User: The target is a GIY-YIG nuclease family protein.

Target sequence: MTSDRKQLVRDYKDRQIAAGAFAVRCAPSSQAWVEVSPNLHNRQNGLWFSLRLGSHPNRALVEAWKTHGEEAFTYEVVEELPDAERSPWELANALKALSAKWRTALNAEKLTG

Starting minibinder: SRERAELKEFIEEVLEKVSPEEQARIESSERFEEMVDVIYRKYGLESLKRLLARSPEKKQEFINMIYAIVDDGKINIEDMVDKFFNQ

Predicted structure:
Amino acid sequence: MTSDRKQLVRDYKDRQIAAGAFAVRCAPSSQAWVEVSPNLHNRQNGLWFSLRLGSHPNRALVEAWKTHGEEAFTYEVVEELPDAERSPWELANALKALSAKWRTALNAEKLTG
Amino acid sequence: SRERAELKEFIEEVLEKVSPEEQARIESSERFEEMVDVIYRKYGLESLKRLLARSPEKKQEFINMIYAIVDDGKINIEDMVDKFFNQ
Repeated sequence: MTSDRKQLVRDYKDRQIAAGAFAVRCAPSSQAWVEVSPNLHNRQNGLWFSLRLGSHPNRALVEAWKTHGEEAFTYEVVEELPDAERSPWELANALKALSAKWRTALNAEKLTG
Repeated sequence: SRERAELKEFIEEVLEKVSPEEQARIESSERFEEMVDVIYRKYGLESLKRLLARSPEKKQEFINMIYAIVDDGKINIEDMVDKFFNQ
């Protein structure tokens, strides 16, 4: 009974958290950046804030943001990992594979890098 | 200390705006704790309260700063906090 309850709560949390890969694109320059996240929800909010503040460490991204403006940029989830229970190692490996795949597929730079 | 705990509690109250899943993720992060330490050491609770009271937009900006710090390990926490407080 207690074990079933813990499993149910964990399943609920897993369904509300999406891990995967996203792309940030600047249309006028054709630049693209890819990154992975264990939680894709609200990742754009933090990233956009850092760019508005001028605090993001990726210099090419910051330069493009200042040159073309916020309205030139899009945030797109390009792949979500399937719902599955994963060890931290399995999750890290799956995300690493997604990063490599989408950087190649989109001829993109790493966003955190 | 008691003042740091009061600061952390205030920040957690601000985070009640976000979903329970996101709140749990943020509050379990070592980077969140480091951010709290920086705010405590350099600015304190009353400075944060004053800043967030300026507008609802400032509160949302604070929440977005927390997302940036927790989600991007390369962001310099103290630098971002300083910029937030001094913009």

Advisor: Every structure and binding effect described here is computed, not measured.

User: The first trial changes binder glutamate 34 to lysine and lysine 42 to arginine. How does it stack up against the starting design?

Advisor: Ahead in predicted binding, so it becomes the current lead. Both positions lie in helix 3 and make no steady target contact before or after, leaving the gain unexplained.

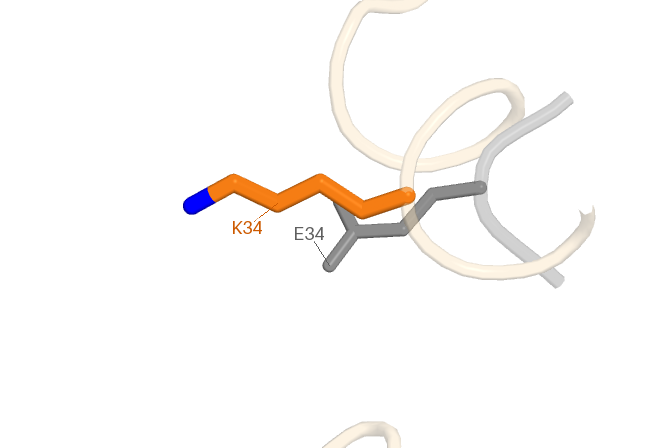
Glutamate 34 to lysine, with the old side chain gray and the new orange; target residues, blue in close-ups, are too distant to appear. Throughout, dashed lines are the polar contacts of just the one model drawn; the text counts only contacts that most of the models share.

User: Is glutamate 22 to arginine with lysine 83 to tyrosine a downgrade from the current lead?

Advisor: Yes, a large predicted downgrade. Binder Glu22 in helix 2 hydrogen-bonds to target Asn39, while Lys83 in helix 6 lies against target Leu53 and hydrogen-bonds to the Gly54 backbone. The variant has no reliable placement; either the charge reversal or the rigid ring could be responsible.

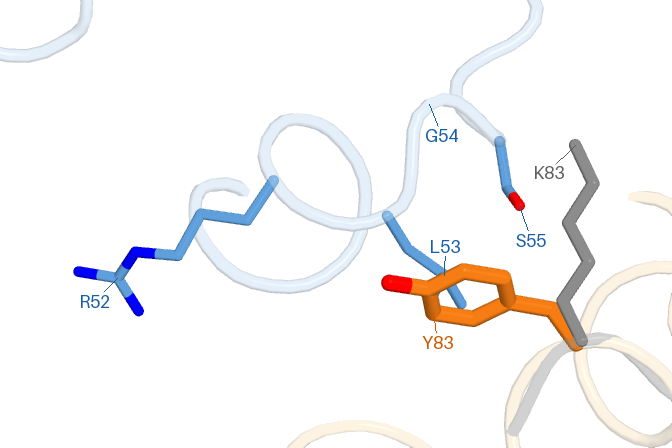
Lysine 83 to tyrosine, overlaid on the earlier pose near target Leu53 and Gly54.

User: Up, down or flat: what do alanine 68 to leucine and aspartate 71 to glutamate do to binding?

Advisor: Sharply down in the prediction, with no dependable pose. In helix 5, binder Ala68 rests on target Gly46 and Asp71 against target Arg43. Alanine facing glycine lets helices approach closely, so longer side chains may force them apart.

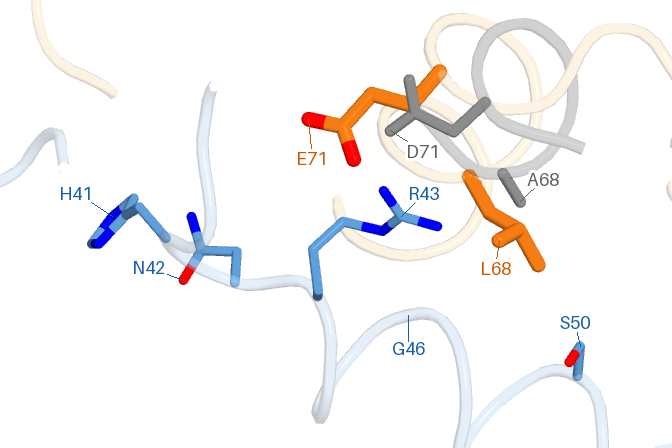
Alanine 68 to leucine and aspartate 71 to glutamate, near target Arg43 and Gly46.

User: Might asparagine 64 to lysine with aspartate 71 to lysine bind more poorly?

Advisor: Yes, much poorer binding is expected. Binder Asn64 in helix 5 nestles against target Asn45 and Phe49, and the variant finds no convincing position. Lysine may fit poorly there, or be repelled by target Arg43 at position 71.

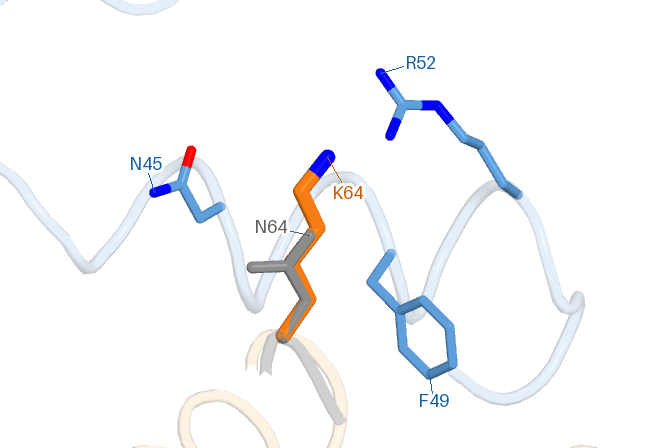
Asparagine 64 to lysine, overlaid on the earlier pose near target Asn45, Phe49 and Arg52.

User: How does serine 28 to asparagine with valine 70 to methionine compare with the current lead?

Advisor: Roughly level in predicted binding, so neither is kept. These positions, in helices 2 and 5, never steadily touch the target. Binder Asp71 gains a salt bridge to target Arg43, and binder Phe84 meets target Phe49, without evident benefit.

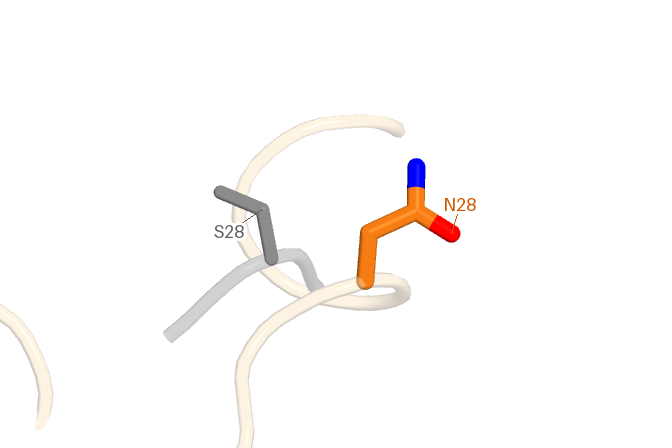
Serine 28 to asparagine, with no target residue nearby.

User: Should tyrosine 67 to valine with aspartate 79 to glutamate count as a downgrade?

Advisor: Yes, a severe one in the prediction. Binder Tyr67 in helix 5 leans on target Asn42, whereas valine meets Gly46. Position 79 in helix 6 loses its faint touch on target Ser55. The binder shifts, separating its Glu22 from target Asn39 and its Glu61 from target Phe49. Losing tyrosine's reach may contribute.

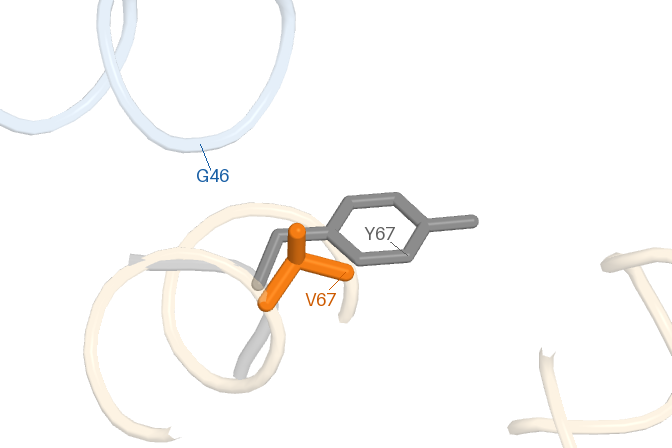
Tyrosine 67 to valine near target Gly46, with the old binder overlaid on the new pose.

User: Up, down or flat for asparagine 64 to histidine with methionine 80 to glycine?

Advisor: Far down in predicted binding, with no trustworthy pose. Binder Met80 in helix 6 covers target Phe49, Ser50 and Leu53. Glycine removes that hydrophobic side chain and can loosen a helix, while histidine may crowd Asn64's place beside target Asn45 and Phe49.

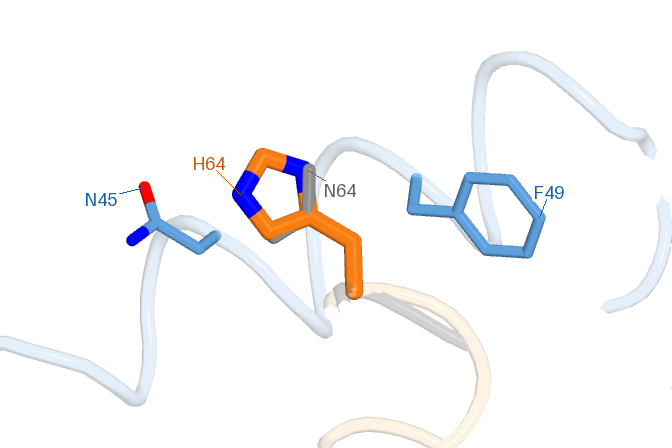
Asparagine 64 to histidine, overlaid on the earlier pose near target Asn45 and Phe49.

User: Might glutamate 22 to asparagine with isoleucine 75 to leucine weaken binding?

Advisor: Yes, it is predicted to be much weaker. Binder Asn22 keeps the hydrogen bond to target Asn39 and adds one to Asp14. In the binder's loop, Ile75 touches target Pro57, and leucine also reaches Ser50 and His56. These added contacts do not explain the decline.

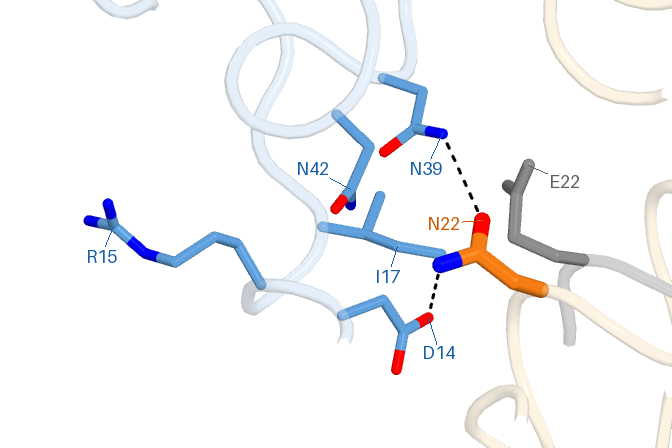
Glutamate 22 to asparagine, near target Asp14 and Asn39.

User: How does glutamate 9 to lysine with tyrosine 67 to phenylalanine stack up?

Advisor: Behind the current lead in predicted binding. Position 9 in helix 1 stays off the interface, and binder Phe67 meets target Asn42 as tyrosine does. The missing hydroxyl may matter beside that polar residue, but the contacts do not settle it.

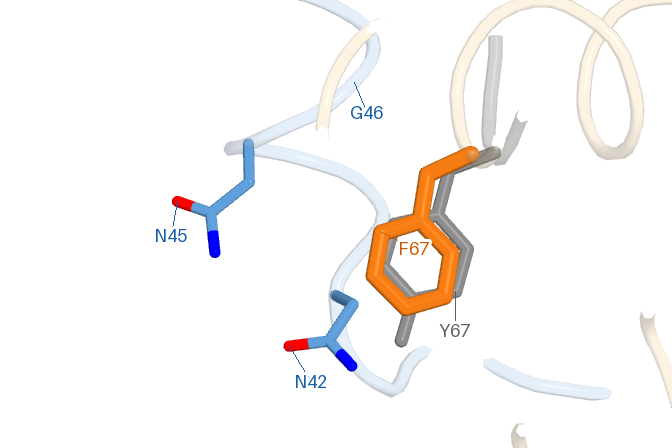
Tyrosine 67 to phenylalanine, near target Asn42, Asn45 and Gly46.

User: Is proline 20 to alanine with asparagine 64 to aspartate a downgrade?

Advisor: Yes, a predicted downgrade. Position 20 in helix 2 has no steady contact either way, and binder Asp64 still sits against target Asn45 and Phe49. Partly burying a charge could be costly, though losing the proline may also matter.

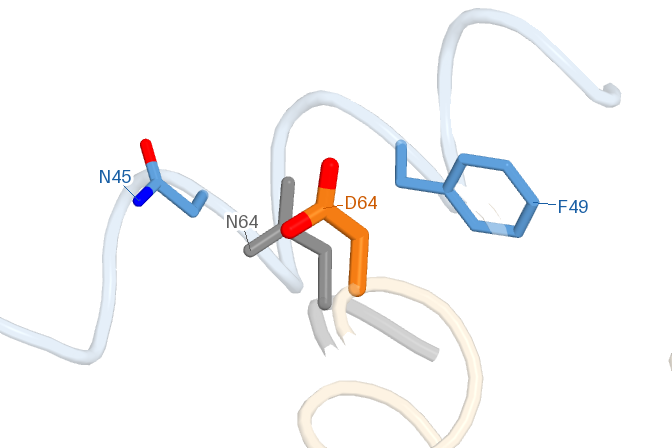
Asparagine 64 to aspartate, near target Asn45 and Phe49.

User: Up, down or flat for serine 19 to proline with glutamate 57 to lysine?

Advisor: Up in the prediction, making this the current lead. Neither loop position 19 nor position 57 in helix 5 steadily contacts the target. Elsewhere, binder Arg25 and Asp71 gain hydrogen bonds to target His41, while binder Glu22 loses its bond to target Asn39 and Tyr67 leaves target Asn42. The benefit may come indirectly from that exchange.

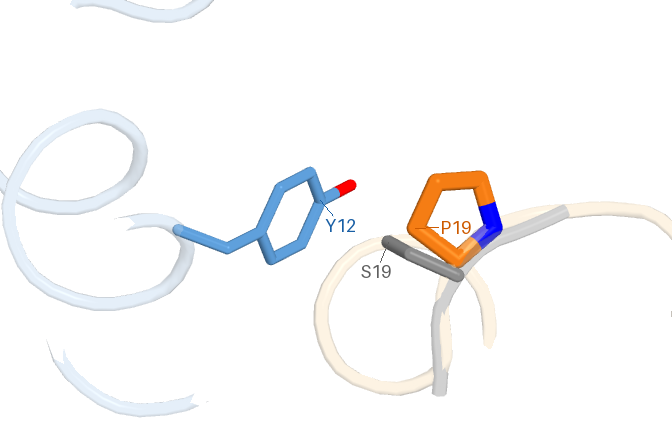
Serine 19 to proline near target Tyr12, with the old binder overlaid on the new pose.

User: Might methionine 65 to tryptophan with isoleucine 75 to valine bind more poorly?

Advisor: Yes, far poorer binding is expected, and no reliable pose emerges. Binder Met65 in helix 5 presses on target Phe49, while Ile75 grazes target Ser50, Ser55 and Pro57. Tryptophan may be too bulky where flexible methionine fits, although valine's effect cannot be separated.

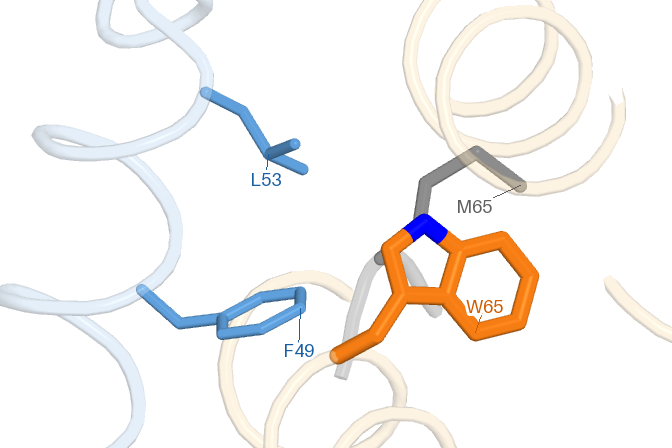
Methionine 65 to tryptophan, near target Phe49 and Leu53.

User: Where does glutamate 21 to glutamine with alanine 68 to isoleucine stand against the current lead?

Advisor: Far behind in predicted binding. Binder Glu21 in helix 2 touches target Ile17, but glutamine has no steady partner. Binder Ile68 still faces target Gly46, yet the hydrogen bonds to target His41 disappear. As with leucine, extra bulk at 68 may disturb the close fit.

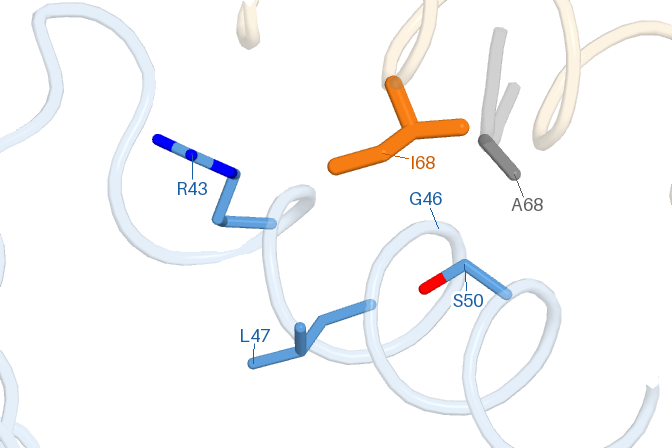
Alanine 68 to isoleucine, near target Arg43, Gly46, Leu47 and Ser50.

User: Would alanine 24 to glycine with valine 36 to isoleucine be a downgrade?

Advisor: No, a predicted upgrade, and it becomes the current lead. These positions, in helices 2 and 3, have no steady target contact before or after. The binder's own packing may adjust, but the interface offers no explanation.

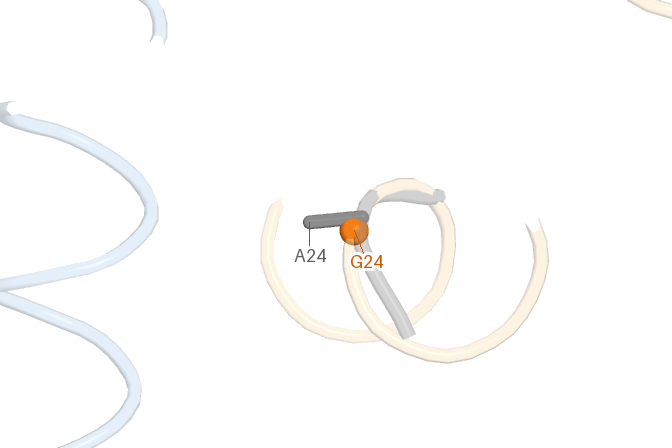
Alanine 24 to glycine, with the old binder overlaid on the new pose and no target residue nearby.

User: Up, down or flat for asparagine 64 to arginine with aspartate 72 to tryptophan?

Advisor: Steeply down in the prediction. Binder Arg64 keeps target Phe49 but loses Asn45 and approaches the similarly charged Arg52. In the binder's loop, Asp72 hydrogen-bonds to target His56; tryptophan instead lies against Phe22, Arg43, Leu47, Leu111 and Thr112, and the binder shifts. The added packing apparently cannot offset the disruption.

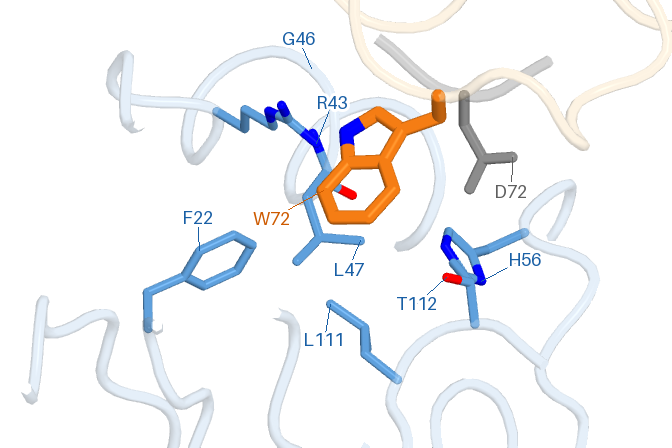
Aspartate 72 to tryptophan, among target Phe22, Arg43, Leu47, His56, Leu111 and Thr112.

User: Might glutamate 22 to leucine with glutamate 27 to glutamine weaken binding?

Advisor: Yes, weaker binding is expected. Binder Glu22 now only brushes target His41, whereas leucine settles against Asn42. Position 27, also in helix 2, stays clear. The binder moves and its Arg25 and Asp71 lose their bonds to target His41, a plausible cause.

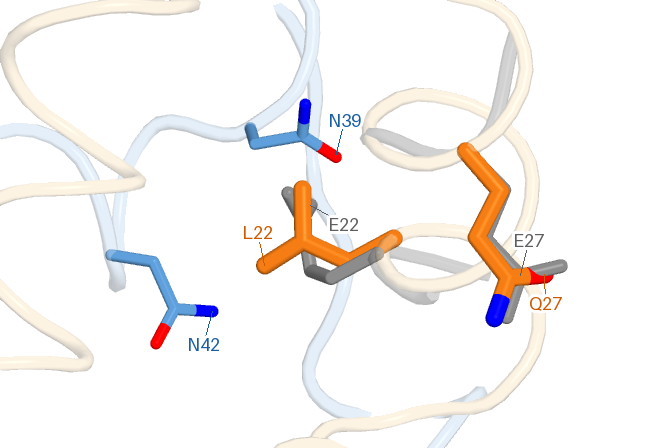
Glutamate 22 to leucine and glutamate 27 to glutamine near target Asn39 and Asn42, with the old binder overlaid on the new pose.

User: How does glutamate 21 to glutamine with lysine 83 to arginine stack up?

Advisor: Far behind the current lead in predicted binding. Binder Glu21 now rests against target Lys13, a favorable charge pairing, while neutral glutamine meets Ile17. Binder Arg83 keeps lysine's contact with target Leu53 and adds a hydrogen bond to its backbone. The bonds to target His41 vanish again, which may outweigh that addition.

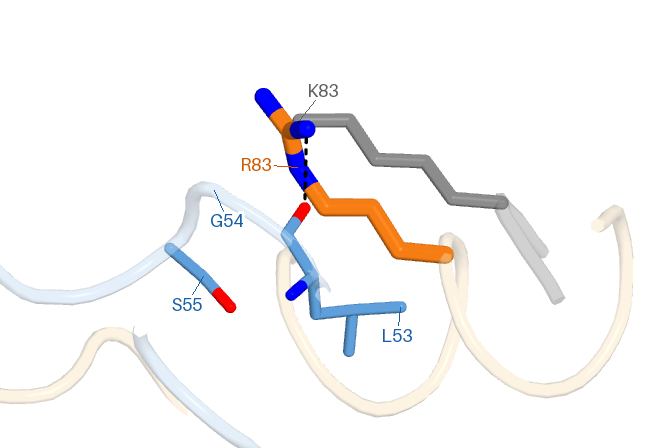
Lysine 83 to arginine, near target Leu53, Gly54 and Ser55.

User: Which design comes out best, and what does this target want?

Advisor: The current lead is best, with a confidently modelled interface and far better predicted binding than the start. It carries serine 19 to proline, alanine 24 to glycine, glutamate 34 to lysine, valine 36 to isoleucine, lysine 42 to arginine and glutamate 57 to lysine.

Final sequence: SRERAELKEFIEEVLEKVPPEEQGRIESSERFEKMIDVIYRRYGLESLKRLLARSPKKKQEFINMIYAIVDDGKINIEDMVDKFFNQ

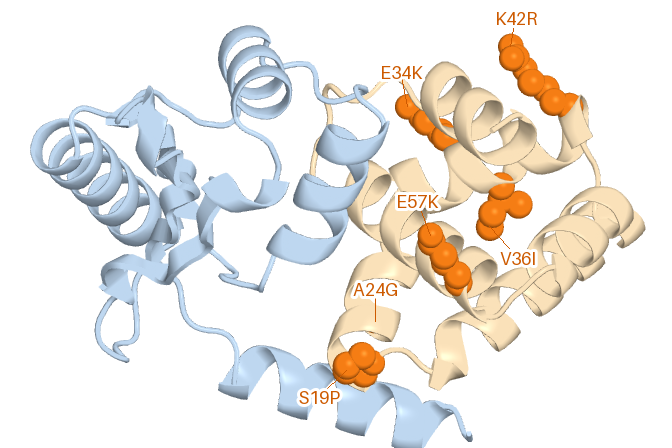
The final complex, with the target pale blue, the binder pale orange and side chains differing from the start as orange spheres.

Every retained change lies outside the steady contacts, so the predictions favor preserving the binding face and adjusting its surroundings. Because changes come in pairs, individual preferences remain inferences.

At the center, they favor small Ala68 against target Gly46, compact, neutral Asn64 against target Asn45 and Phe49, and flexible, hydrophobic Met65 and Met80 against target Phe49 and Leu53 respectively. Binder Glu61 also borders target Phe49, and Lys83 flanks target Leu53.

Around this, they favor polar partners: binder Arg25 and Asp71 for target His41, with Asp71 also meeting Arg43; binder Asp72 for target His56; and acidic Glu21 beside target Lys13. Binder Lys74 rests on target Pro57. Glu22, Tyr67 and Ile75 also appear worth keeping, since every variant replacing them fares worse.

The predictions argue against bulk at binder positions 65, 68 and 72, charge or a ring at 64, stripping the side chain from 80, and trading the bonds to target His41 for extra contacts elsewhere.